# Mutating an antibody Fv against a Streptomyces prevent-host-death protein

The target is the prevent-host-death protein from Streptomyces: MPISLRAAALRTALERAADEPARLLATPHGIRVYVTAPTDPAAWGRTIAALNSADGWGSTDSSGRTEVWAQIDDEVNP

The starting Fv, numbered sequentially along each chain, is: VH: QVQLVQSGAEVKKPGSSVKVSCKASGGSFTDGVSTISWVRQAPGQGLEWMGGIIPIADYTNYAQKFQGRVTITADESTSTAYMELSSLRSEDTAVYYCARGDPINTMDVWGQGTTVTVSS VL: DIQMTQSPSSVSTSVGDRVTITCRASQDIPDSLAWYQQKPGKAPKLLIYDADKLQSGVPSRFSGSGSGTDFTLTISTLQPEDFATYYCQQYRNFRFTFGGGTKVDIK

All structures and effects on binding here are computed rather than measured, with each verdict reflecting how a structure prediction model scores the interface.

## 1. Light N93I

Light N93I, in CDR-L3, is predicted to impair binding severely. The asparagine pairs its backbone with that of target strand residue W57 and adds a side-chain hydrogen bond to the same backbone. Isoleucine cannot supply that second bond, a plausible cause, though the mutant cannot be placed reliably on the target.

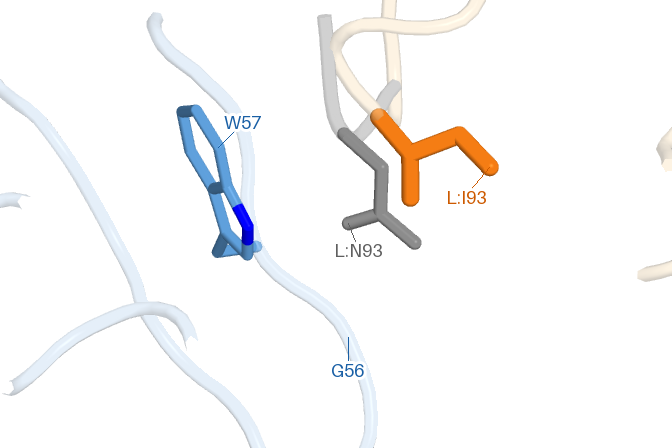
Light N93I overlaid on the earlier pose, with the old side chain gray, the new one orange and target G56 and W57 blue. These views use one predicted model apiece and draw its polar contacts as dashes; the text follows the consensus of the predictions, so the two can differ.

## 2. Light R92L

With light R92L, in CDR-L3, the modelled interaction gets stronger. Arginine lies against target G56 and W69. Leucine keeps the W69 contact and may suit that aromatic surface better than a charged side chain. Elsewhere, light D31 gains a salt bridge to target R32 and heavy I56 reaches target T39, while light D28 leaves target H29. This mutant becomes the working design.

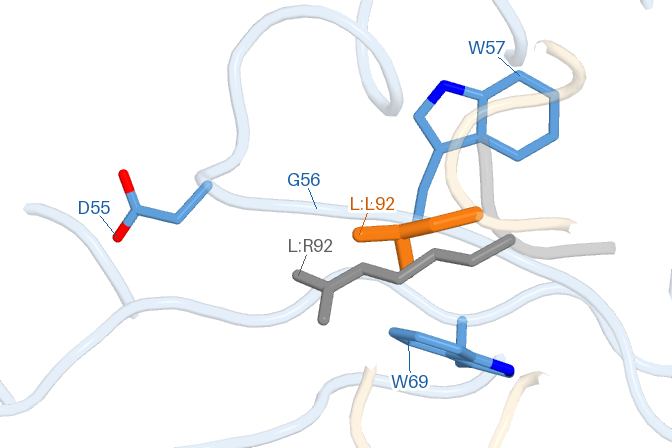
Light R92L beside target D55, G56, W57 and W69.

## 3. Heavy Y59I

Heavy Y59I, in CDR-H2, is expected to reduce affinity sharply. Both residues touch target helix residue I48, so the contacts do not readily explain the drop. Tyrosine's reach and hydroxyl may matter: it hydrogen-bonds to target N52 in the starting model, although not in the current one.

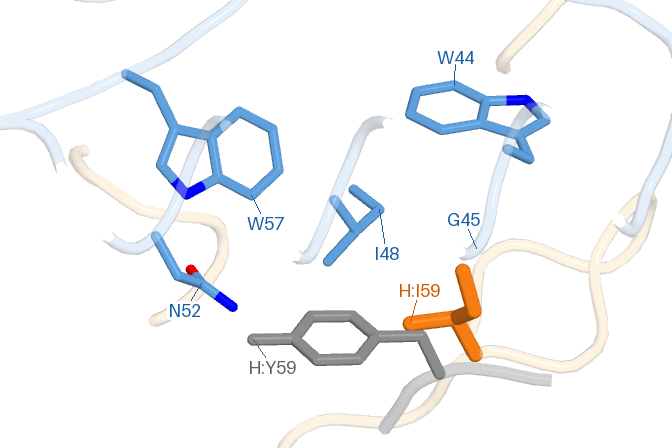
Heavy Y59I with target W44, I48, N52 and W57.

## 4. Heavy I104K

The CDR-H3 mutation heavy I104K is predicted to destabilize the complex greatly. Isoleucine rests against target W44 and S59 and bonds to S59 through its backbone. No dependable arrangement emerges for the mutant, so the cost of burying a charge here is only a likely explanation.

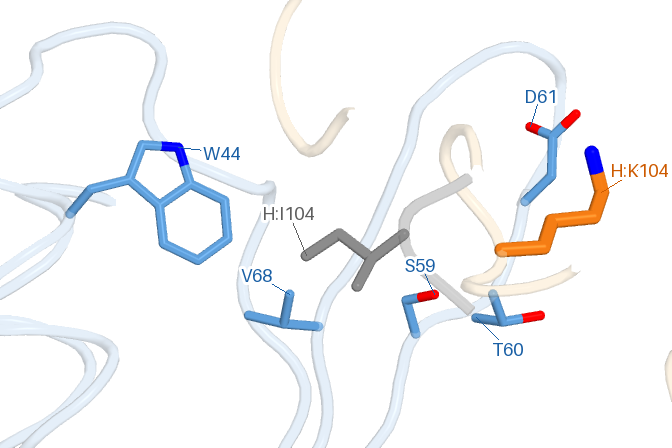
Heavy I104K superimposed on the earlier pose, near target W44, S59 and D61.

## 5. Heavy D31S and light L92R

Combining heavy D31S in CDR-H1 with the reversion light L92R is inferior by the score. Heavy position 31 has no consistent target contact either way. The restored arginine trades target W69 for contact with G56 and a salt bridge to D73, while light N93 loses its backbone pairing with target W57. Mutant 2 makes arginine the likelier cause, but heavy D31S is not tested alone.

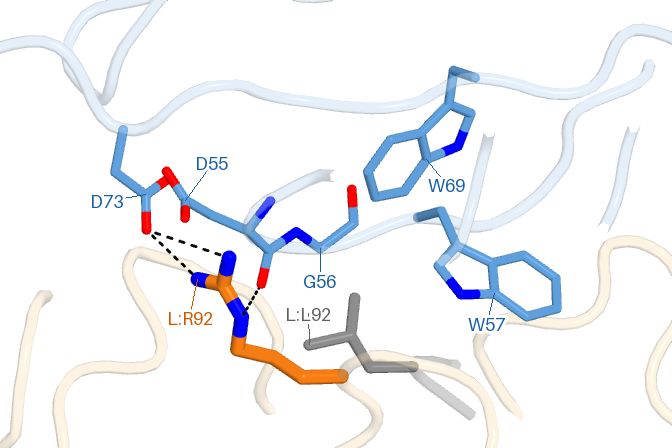
Light L92R among target G56, W57, W69 and D73.

## 6. Heavy I56Y

The modelled interaction gets weaker with heavy I56Y, in CDR-H2. Tyrosine retains isoleucine's contacts with target T39 and W44, reaches P41 and hydrogen-bonds to the T39 backbone. These gains do not account for the result; perhaps the larger ring fits awkwardly at the start of the target helix.

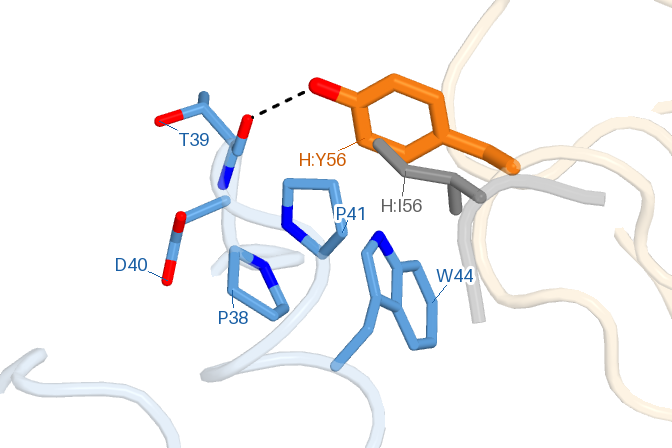
Heavy I56Y next to target T39, P41 and W44.

## 7. Heavy P103R

Heavy P103R, in CDR-H3, leaves predicted binding about the same. Proline only grazes target S59 and T66, whereas arginine bonds through its backbone to S59 and lies against D61. The new contacts may be offset by losing proline's rigidity. The working design keeps proline.

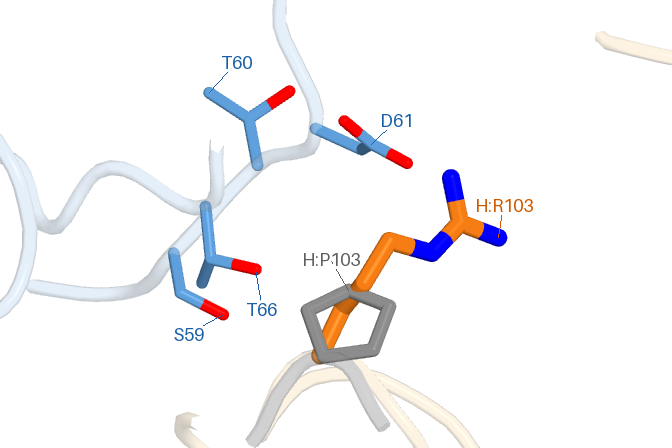
Heavy P103R alongside target S59, T60, D61 and T66.

## 8. Heavy T35S

Heavy T35S, in CDR-H1, is predicted to improve binding. Neither residue makes lasting contact with the target, but heavy P103 now settles against target S59. Removing a methyl group may act indirectly, by letting CDR-H3 sit differently. The mutation joins light R92L in the working design.

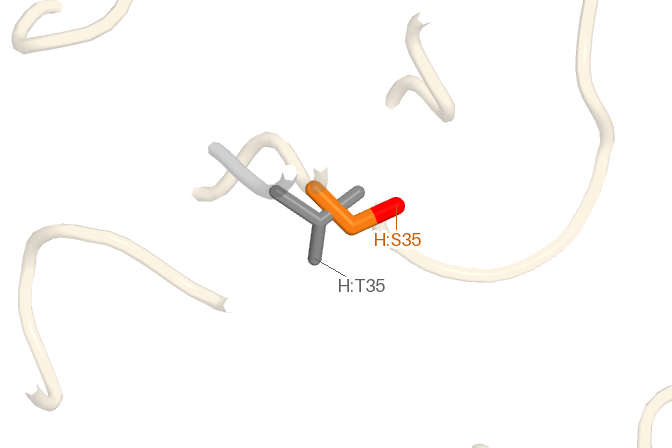
Heavy T35S, with no target residue near enough to show.

## 9. Light F94M

Light F94M, in CDR-L3, is expected to reduce affinity. Both side chains meet target W57, and the mutant even loses a close approach between the like charges of light D28 and target D73. The difference may be shape, since a flat, rigid ring can match tryptophan better than flexible methionine does.

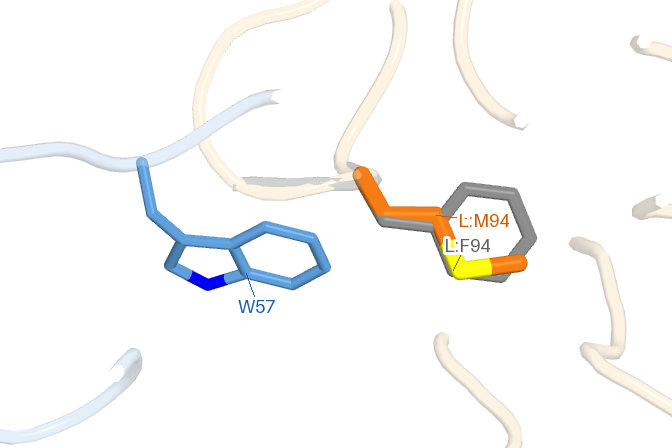
Light F94M against target W57.

## 10. Heavy I104H

Heavy I104H is far inferior by the score. Histidine gives up isoleucine's contact with target S59 to touch T60 and hydrogen-bond to D61. Neighbouring contacts rearrange, and heavy N105 loses its bond to the target S59 backbone. Together with the lysine mutant, this suggests that a nonpolar side chain here helps seat CDR-H3.

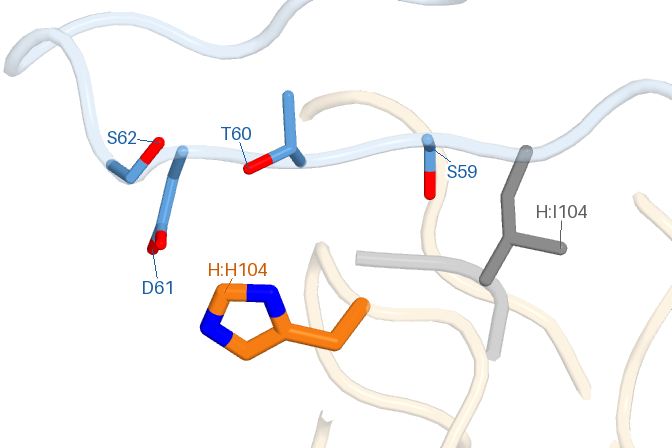
Heavy I104H near target S59, T60 and D61, with the old binder overlaid on the new pose.

## 11. Heavy N105S

Expected affinity is essentially unchanged by heavy N105S, in CDR-H3. Asparagine hydrogen-bonds to both the backbone and side chain of target S59, which the shorter serine hardly reaches. A new backbone bond from heavy P103 to target S59 may compensate. Asparagine stays in the working design.

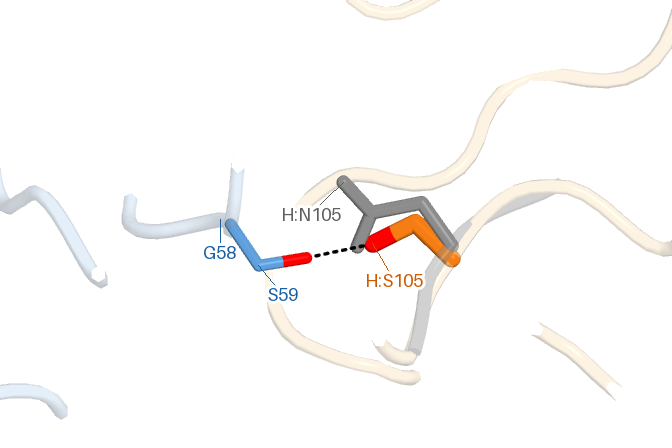
Heavy N105S by target G58 and S59.

## 12. Heavy A57T

Heavy A57T, in CDR-H2, is predicted to destabilize the complex. Alanine touches target W44, and threonine adds I48, while neighbouring heavy I56 shifts from target T39 to P41. A branched, partly polar side chain may crowd this spot and nudge the loop along the helix.

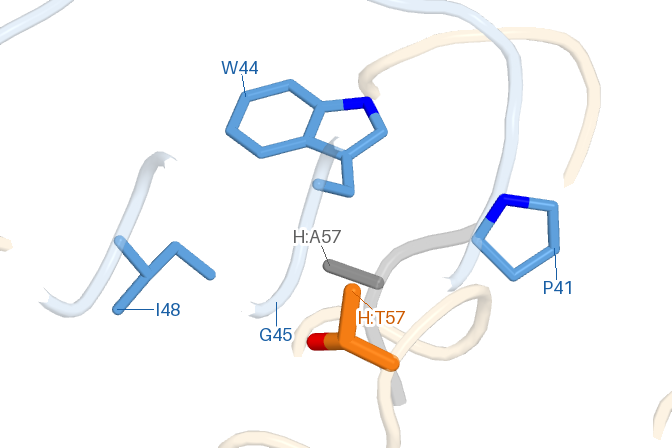
Heavy A57T facing target P41, W44, G45 and I48.

## 13. Light L92V

With light L92V, the modelled interaction gets weaker. Leucine contacts target G56 and W69, whereas valine merely brushes W57. Hydrophobic character alone therefore seems insufficient: this position appears to need leucine's extra length as well.

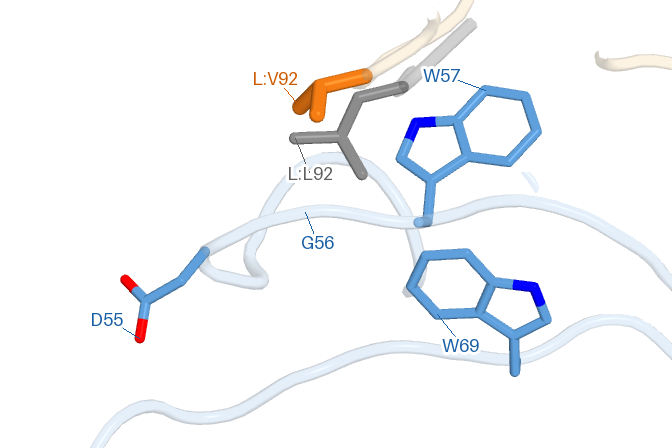
Light L92V with target G56, W57 and W69.

## 14. Light I29V and light S32E

The CDR-L1 pair light I29V and S32E is expected to enhance affinity. Light position 29 has no persistent target contact before or after. At position 32, serine only skims target W69, while glutamate lies against it and forms a salt bridge to target R32. That makes glutamate a plausible contributor, but neither mutation is tested alone. Both enter the working design.

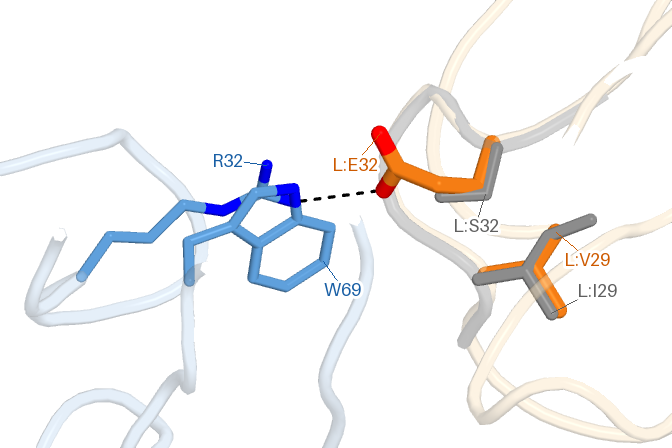
Light S32E and I29V with target R32 and W69.

## 15. Heavy D102I and light N93H

Heavy D102I in CDR-H3, together with light N93H, is predicted to impair binding greatly. Heavy position 102 stays in marginal contact with target D61. The histidine touches target G56 but loses both of asparagine's hydrogen bonds to W57, and CDR-H3 contacts also rearrange. The result echoes mutant 1, although the two mutations' effects cannot be separated.

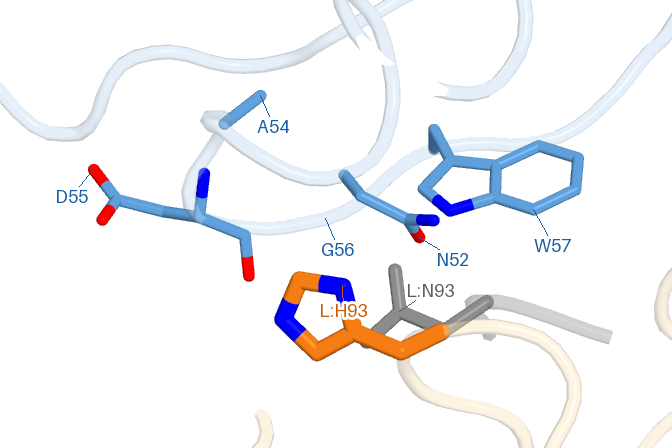
Light N93H near target D55, G56 and W57.

## 16. Heavy V33D

Heavy V33D, in CDR-H1, is inferior by the score. Valine spans target W44 and T66. Aspartate keeps T66 and hydrogen-bonds to it but loses W44, and heavy D102 ends up near the similarly charged target D61. The polar bond probably cannot repay the lost hydrophobic contact and added repulsion.

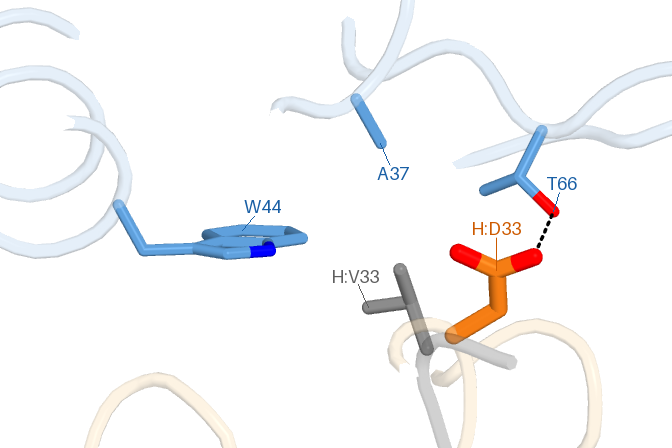
Heavy V33D beside target A37, W44 and T66.

## The resulting design

The best design overall is mutant 14, carrying heavy T35S and light I29V, S32E and R92L. It is far superior to the start by the score, and its interface is predicted with confidence.

Its sequence is: VH: QVQLVQSGAEVKKPGSSVKVSCKASGGSFTDGVSSISWVRQAPGQGLEWMGGIIPIADYTNYAQKFQGRVTITADESTSTAYMELSSLRSEDTAVYYCARGDPINTMDVWGQGTTVTVSS VL: DIQMTQSPSSVSTSVGDRVTITCRASQDVPDELAWYQQKPGKAPKLLIYDADKLQSGVPSRFSGSGSGTDFTLTISTLQPEDFATYYCQQYLNFRFTFGGGTKVDIK

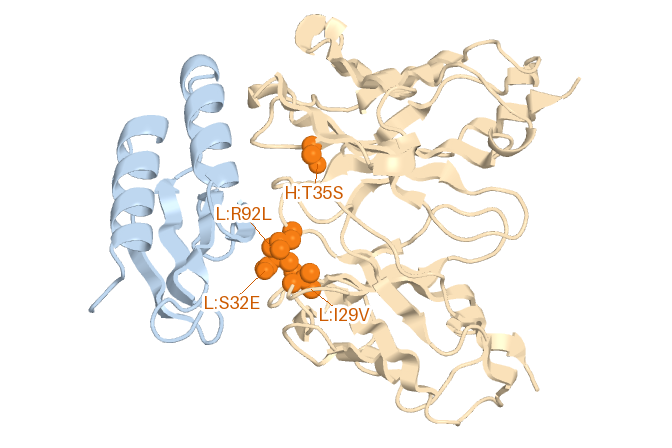
The final complex, with the target pale blue, the binder pale orange and side chains that differ from the start as orange spheres.

## What this target wants from a binder

Along the target strand containing W57 and S59, the predictions favor backbone hydrogen bonds flanked by nonpolar side chains. Light N93 bonds to target W57, with aromatic light F94 alongside, and leucine suits light position 92 better than arginine or valine. Heavy I104 sits against target S59, while heavy positions 103 and 105 each tolerate the one substitution tried.

Around target helix residues W44 and I48, the models prefer compact hydrophobic residues at heavy V33, I56 and A57, plus tyrosine at heavy 59. Near target R32 and W69, they favor glutamate at light 32, at least when paired with light V29. Serine at heavy 35 is preferred despite making no direct contact.

The predictions argue against charged or polar replacements at heavy 33 and 104, extra bulk at heavy 56 and 57, removing the rings at heavy 59 and light 94, and disturbing light N93. Added contacts alone are a poor guide, since several mutants gain a hydrogen bond or salt bridge and are still predicted to bind more weakly.